# Side-chain changes in a minibinder against a Streptomyces chorismate pyruvate-lyase family protein

The starting design was an 84-residue helical minibinder that lay against a short helix and several strands of its target, a chorismate pyruvate-lyase family protein from Streptomyces.

Target sequence: MLLTSDGSTTLLLEALVGEELVVHVSSQEQRPAGEFSEASMVFHDLTDRCPLLVRRSQVHMRQGEPISDNLVRAPVDGSALYALMEDRQAPLGRGMGRLGVSQARQLLSMGLGSWPDTPGSTKTCASKTYVMVERGRPVMYMAEKFNPAYVPVRTQDQVPASA

Starting design: MSEEEKKEELIELAERLVPVLAEYAGEERGPFMAAGLVAHVHQQENPSVDSFLERIKKHLPDIDENILEKIEEIIEEFEEEVEQ

Predicted structure:
């Protein structure tokens, strides 16, 4: 359900854990797009000097461990979407709804990732990547990883599609 | 084949490429590269398997020959499946 949904991940996580969740932005910076050669594959018309937002955040319970760990990459273009990302205290999905910004999510993949377990060790987690599209143009890339204590890895996912 | 069916097949191909792109570029950037291929599917009028390989070579000119070979193998398997 959660991994195949194109809807708001935060709302689904809140339903799963039974409480309102908060976002912590652990890093947010702008880097020249040329540092990420693949950025021009996703976001057309980028020059090497064009600023690319790189943001990492976690969604968690108010007094608890992270439930998801999220990575965002988006061109800096002065849009209403970018202005929402500058507000480090608000979930992006809630802010986009308030502005009436049309968001179409195109799921890229569902798969497996690595989640911290103990120092120096990781455990397998579910992951999901997608692109937000506005008027036929990609405007934001997002990769989400989910804490396996709250979003279990299913047994059918034990062997990735390609090895 | 309808345009929507072709796009769905190419998105599946991009998903199959995620692990090999992650082997090349790491767990954070590999999926980002695959996202570029999906964006290509939505932006081109006639996306194709050939255009995937062209974009990979254009944007990743220093790609390891071992990785490119694995990509070509996955593409070849995909083409055989869709020709049936």
């Amino acid at each position: 359900m959660l991994l195949t949904s194109d809807g708001s991940t935060t709302l689904l996580l809140e339903a799963l854990v039974g409480e309102e969740l908060v976002v912590h932005v652990s890093s947010q910076e702008q880097r020249p797009a040329g540092e990420f050669s693949e950025a021009s594959m996703v976001f057309h018309d980028l020059t090497d000097r064009c600023p690319l937002l790189v943001r990492r955040s976690q969604v968690h319970m108010r007094q608890g461990e992270p439930i998801s760990d999220n990575l965002v990459r988006a061109p800096v273009d002065g849009s209403a979407l970018y202005a929402l990302m500058e507000d480090r205290q608000a979930p992006l999905g809630r802010g986009m709804g308030r502005l009436g910004v049309s968001q179409a999510r195109q799921l890229l993949s569902m798969g497996l990732g690595s989640w911290p377990d103990t120092p120096g060790s990781t455990k397998t987690c579910a992951s999901k990547t997608y692109v937000m599209v506005e008027r036929g143009r990609p405007v934001m890339y997002m990769a989400e990883k989910f804490n396996p204590a709250y979003v279990p890895v299913r047994t059918q996912d034990q062997v990735p599609a390609s090895a | 084949m309808s345009e929507e069916e072709k796009k769905e097949e190419l998105i599946e191909l991009a998903e199959r490429l995620v692990p090999v792109l992650a082997e090349y570029a790491g767990e954070e950037r590999g999926p980002f590269m695959a996202a570029g291929l999906v964006a290509h599917v939505h932006q081109q009028e006639n996306p194709s398997v050939d255009s995937f390989l062209e974009r990979i070579k254009k944007h990743l000119p220093d790609i390891d020959e071992n990785i490119l070979e694995k990509i070509e193998e996955i593409i070849e398997e995909f083409e055989e499946e869709v020709e049936q």

Binder helix 2 supplied most of the interface. Its F32 sat among target E38, A39, V42, F43, R73 and Y141, and its R29 formed a salt bridge with target E38. In the preceding loop, binder E28 paired with target R56 and R73. Binder helix 1 touched target S109, while helix 3 reached target S40 and M41.

All structures and outcomes here were computed, and none was measured. Each design was made from the baseline, meaning the best binder up to that point, and compared with it.

## 1. L37M+A39I

The predicted binding outlook for L37M+A39I was negative. In the baseline, binder L37 rested on target M41, and binder A39 grazed target M41 and V42. The variant could not be placed reliably. A more flexible methionine or a bulkier isoleucine may have disturbed the fit of helix 2, but their effects could not be separated.

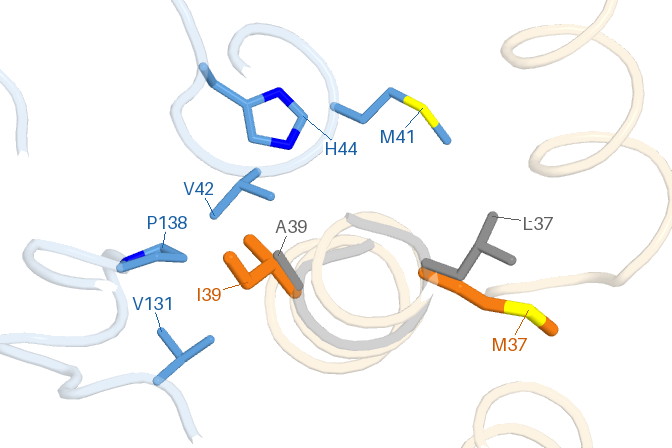
Binder L37M and A39I near target M41, V42 and P138, with old side chains in gray, new ones in orange and target residues in blue. Dashes in these pictures mark polar contacts in a single prediction; some don't hold up in repeat predictions, and the text doesn't count them.

## 2. E15W

E15W was predicted to make a much looser binder than the baseline. Binder E15, in helix 1, had lain against target S109, and no dependable binding mode emerged with tryptophan there. The large, rigid ring was perhaps too much to fit beside that target strand.

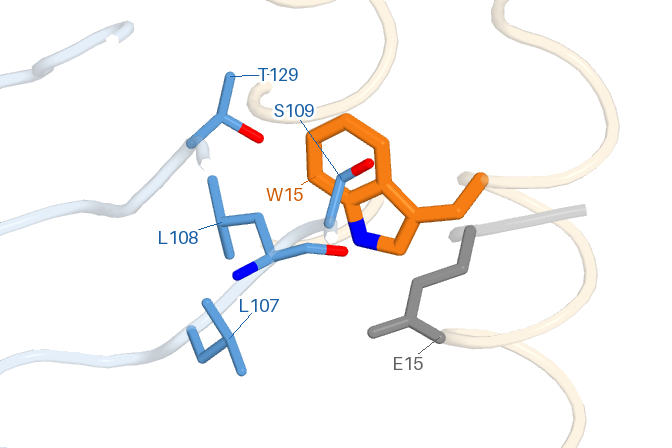
Binder E15W beside target L107, L108, S109 and T129.

## 3. E28W+H59Q

With E28W+H59Q, modelled binding got far worse. Binder E28 had formed salt bridges with target R56 and R73 and touched L71, while binder H59 had hydrogen-bonded to target S40 and leaned on M41. The variant's placement was uncertain. Losing the negative charge beside the arginines was a plausible cause, although the helix 3 change may also have contributed.

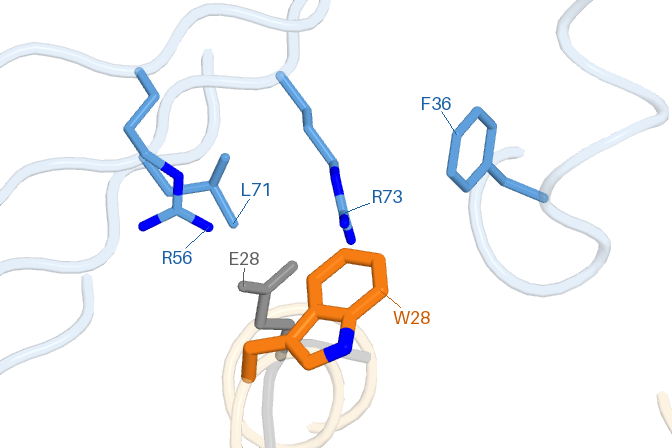
Binder E28W with target F36, R56, L71 and R73.

## 4. F32K

F32K led to a large loss of predicted affinity. The ring of binder F32 had filled a pocket lined partly by target V42, F43 and Y141, and the lysine variant found no convincing position. Lysine probably fitted poorly because it lacks a flat, nonpolar face and would bring a positive charge near target R73.

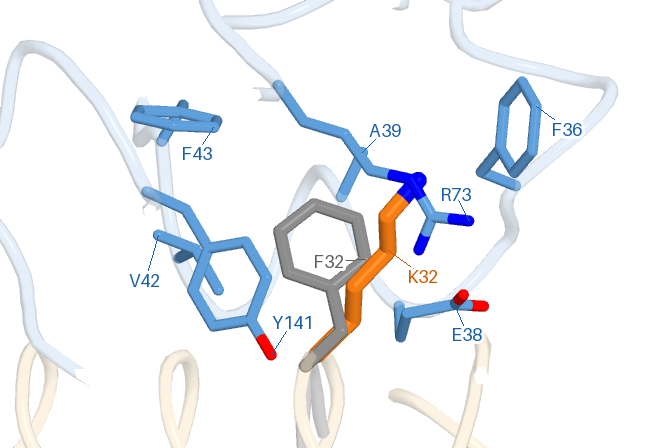
Binder F32K among target E38, V42, F43, R73 and Y141.

## 5. E15T+H42R

For E15T+H42R, the computed result was a gain in binding over the baseline. Binder T15 still touched target S109, and binder R42 lay against target Q106 as the histidine had. Elsewhere, binder E28 gained a backbone hydrogen bond to target R73, binder Q43 lost contact with target H44, and binder R55 lost its hydrogen bond to the backbone of target M41. These contacts did not clearly explain the gain or assign it to either change. Both were carried forward.

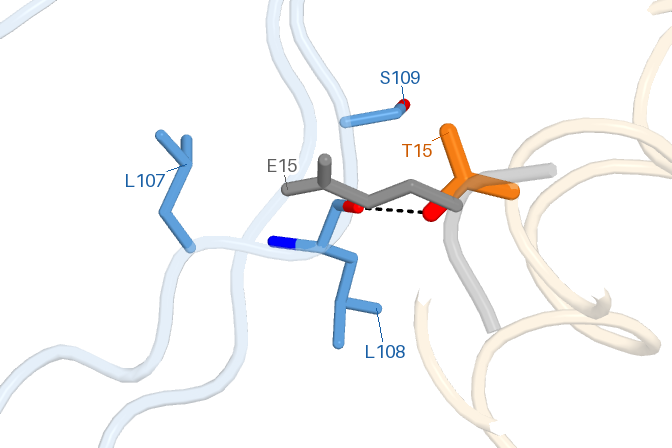
Binder E15T beside target L107, L108 and S109.

## 6. F32L+A35V

F32L+A35V fell far short of the new baseline in predicted binding. Binder F32 had occupied its pocket, with binder A35, a helical turn away, against target L108 and Y141. No trustworthy arrangement was found for the variant. Leucine may have underfilled the space left by the ring, or valine may have crowded a close approach to the target.

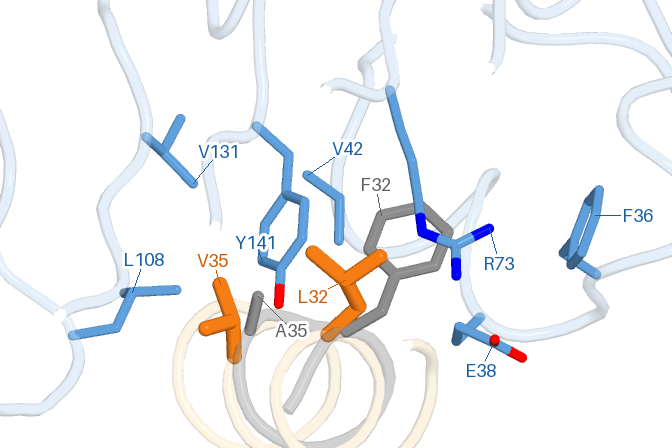
Binder F32L and A35V with target F36, V42, L108 and Y141.

## 7. M33K+L37M

The modelled binding outlook for M33K+L37M was strongly negative. In helix 2, binder M33 had rested against target E38, and binder L37 had only brushed target M41. Although lysine can pair with glutamate, the variant had no reliable placement to show such a pairing. L37M had also been part of design 1, but was never tested alone.

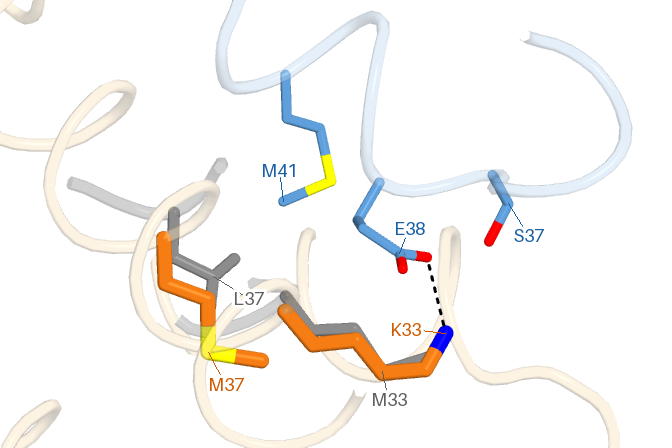
Binder M33K and L37M near target S37, E38 and M41.

## 8. E27D

E27D was expected to loosen binding greatly. Binder E27, in the loop before helix 2, had formed a salt bridge with target K145, and the aspartate variant could not be positioned with confidence. Aspartate keeps the charge but is one methylene shorter, which suggested that reach or loop geometry mattered here.

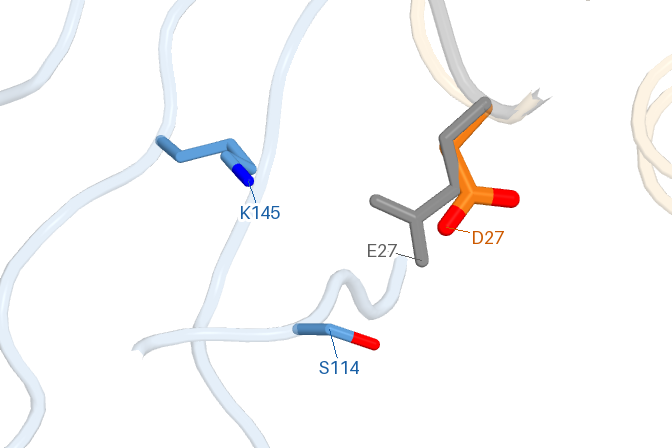
Binder E27D with target S114 and K145.

## 9. E28W+A39T

When it came to E28W+A39T, predicted binding became much worse. Binder E28 had paired with target R56, touched L71 and made a backbone hydrogen bond to R73, whereas binder A39 had scarcely met the target. The variant's contacts could not be established. As in design 3, replacing the acid with a bulky neutral ring was the likelier cause, though it was not isolated.

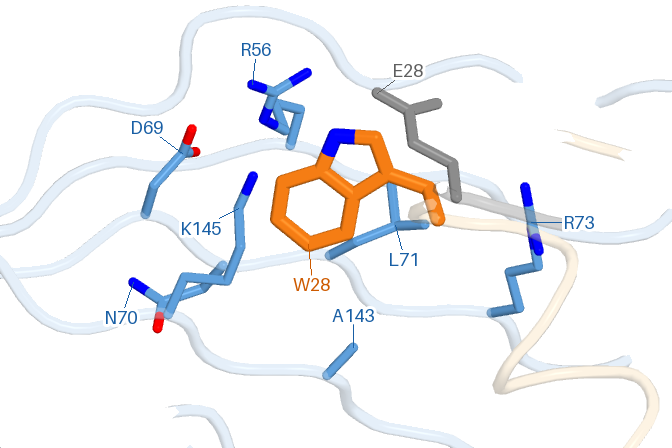
Binder E28W among target R56, L71, R73 and K145.

## 10. Q43Y

Q43Y brought a loss of predicted affinity. Binder Q43, in helix 2, had no persistent contact in the baseline, while the tyrosine reached target V133, G136 and P138. Binder E28 traded its backbone hydrogen bond to target R73 for a salt bridge, and binder H59 gained a hydrogen bond and packing with target S40. The contacts did not explain the loss: touching more of the target was not enough to improve the design.

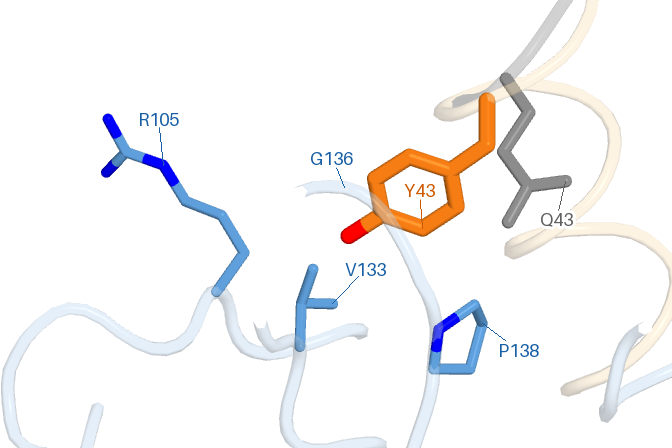
Binder Q43Y near target R105, V133, G136 and P138.

## 11. R29K

For R29K, the computed result was a large loss of binding relative to the baseline. Binder R29 had hydrogen-bonded to the backbone of target E35, lain against F36 and formed a salt bridge with E38. The lysine variant had no well-defined position. Positive charge alone seemed insufficient, perhaps because arginine's flat guanidinium group can pack and donate hydrogen bonds in several directions at once.

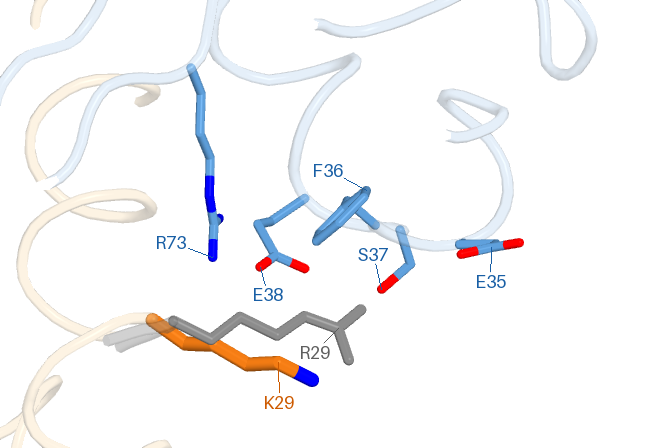
Binder R29K beside target E35, F36 and E38.

## 12. E12M+E81V

E12M+E81V roughly matched the baseline in predicted binding. Binder positions 12, in helix 1, and 81, in helix 4, made no lasting contact with the target before or after, which probably explained the tolerance. Binder Q43 regained its hydrogen bond and packing with target H44, without evident benefit. Neither change was kept.

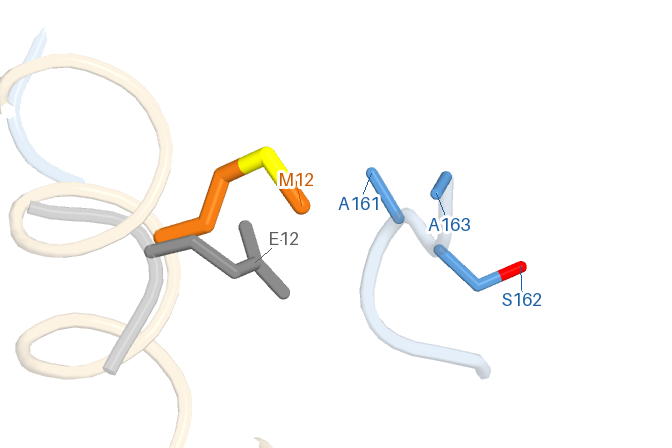
Binder E12M with target A161, S162 and A163.

## 13. E12D+E27V

The predicted binding outlook for E12D+E27V was sharply negative. Binder E12 had no regular partner on the target, but binder E27 had paired with target K145. The variant gave no dependable complex. Valine cannot make that salt bridge, so E27V was the stronger suspect, consistent with the sensitivity seen in design 8.

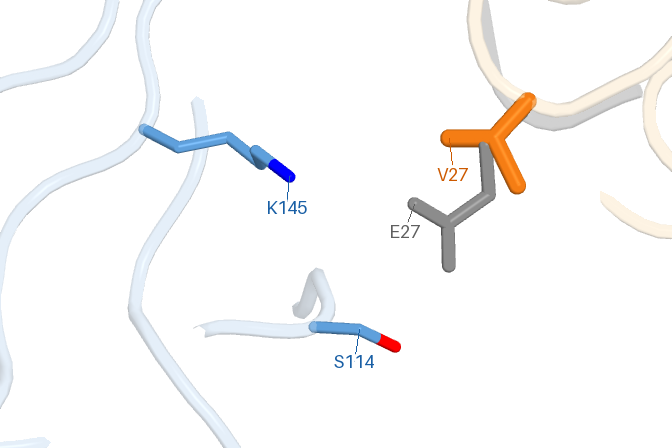
Binder E27V with target S114 and K145.

## 14. I11L+A14G

I11L+A14G was predicted to make a tighter binder than the baseline. Neither helix 1 position had consistently touched the target before. Now binder L11 lay along target L107, L108, S109 and M110, and binder G14 lightly met target L108 and S109. Binder T15 gained a hydrogen bond to the backbone of target M110, and binder Q43 one to target H44, while binder E28 lost its backbone bond to target R73.

Leucine's different branching and the removal of the alanine methyl may together have let the helix settle against the strand. Both changes were carried forward.

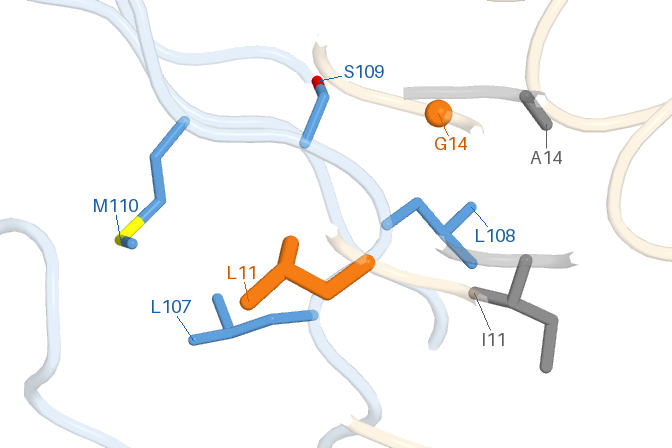
Binder I11L and A14G beside target L107, L108, S109 and M110.

## 15. E28V+G36L

With E28V+G36L, modelled binding got far worse. Binder E28 had bridged target R56 and R73, and binder G36, in helix 2, had skimmed target M41 and V42. Where the variant would sit was unclear. Valine removed the complementary charge, and leucine added bulk where there may have been little room, so either could have been responsible.

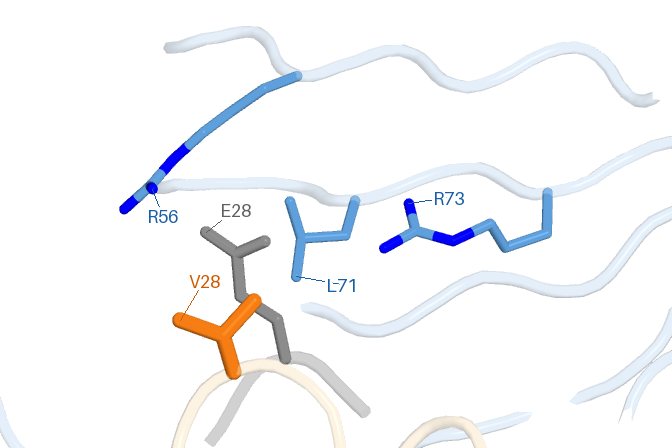
Binder E28V with target R56, L71 and R73.

## 16. A39V

A39V gave a gain in predicted affinity. Binder A39 had only grazed target M41 and V42, whereas the valine packed against target P138. Binder E28 also recovered its backbone hydrogen bond to target R73. A modestly larger nonpolar side chain seemed to fill spare space. Isoleucine and threonine had appeared here in poorer designs, but alongside other changes and on earlier baselines, so their own effects remained unknown. A39V was carried forward.

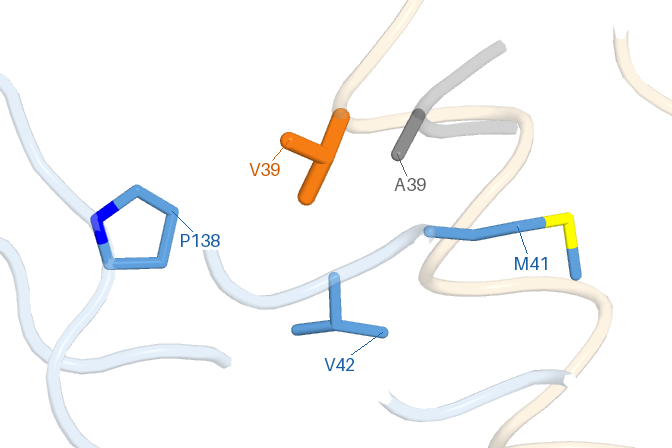
Binder A39V near target M41, V42 and P138.

## 17. A35E+V38T

A35E+V38T greatly underperformed the baseline in predicted binding. Binder E35 kept the alanine's contact with target Y141 and added V131, but binder T38 hardly reached target L108, on which the valine had rested. Binder L11 also lost its packing with target L107, L108 and S109. Putting charged and polar groups on this largely nonpolar surface probably unsettled helix 1 as well, though the two changes were not separated.

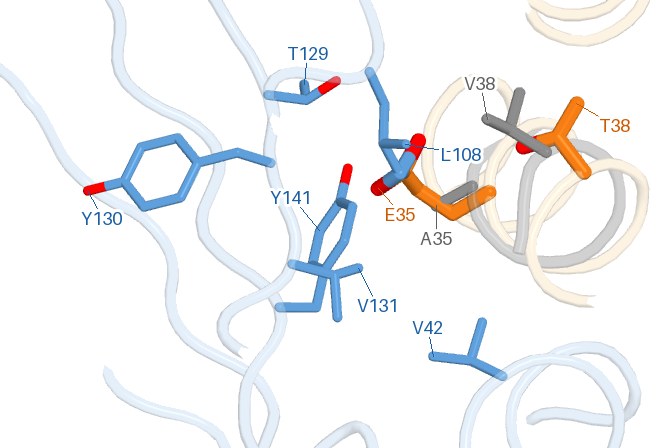
Binder A35E and V38T among target V42, L108, V131 and Y141.

## The final design

Design 16 was the best overall. It carried I11L+A14G+E15T+A39V+H42R and was predicted to bind far better than the starting design, with a confidently modelled interface.

Final sequence: MSEEEKKEELLELGTRLVPVLAEYAGEERGPFMAAGLVVHVRQQENPSVDSFLERIKKHLPDIDENILEKIEEIIEEFEEEVEQ

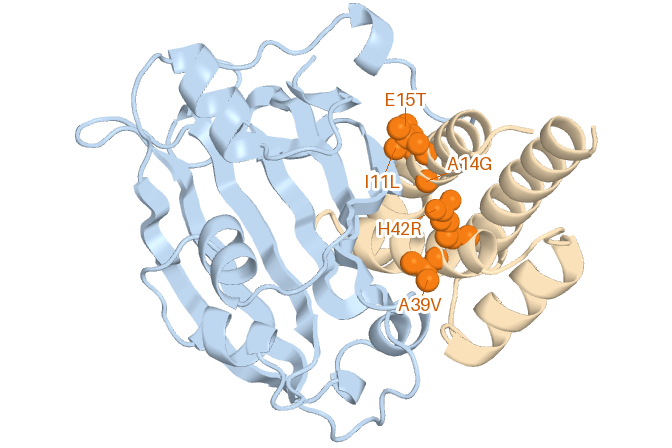
The whole final complex, with the target in pale blue, the binder in pale orange and the side chains that differ from the start as orange spheres.

## What this target wanted from a binder

The predictions favored an aromatic anchor with precisely placed charges beside it. Binder F32 filled the pocket by target V42, F43 and Y141, and binder R29 engaged target F36 and E38. Binder E27 and E28 faced target K145 and R56, respectively. Even the charge-preserving changes E27D and R29K were very costly, as was every design that replaced binder E28 or F32.

Around that core, the predictions favored closely fitted nonpolar side chains: binder L11 along target L107 to M110, binder A35 on target Y141, binder V38 on target L108, and binder V39 on target P138. Small G14 and T15 accompanied L11 in helix 1. Binder R42, Q43, R55 and H59 added hydrogen bonds to target Q106, H44, the M41 backbone and S40, respectively.

The predictions argued against tryptophan at binder position 15, lysine at 32 and tyrosine at 43. Less certainly, because the evidence came from paired changes, they also argued against polar side chains at binder positions 35 and 38, and against replacing binder M33, G36 or L37.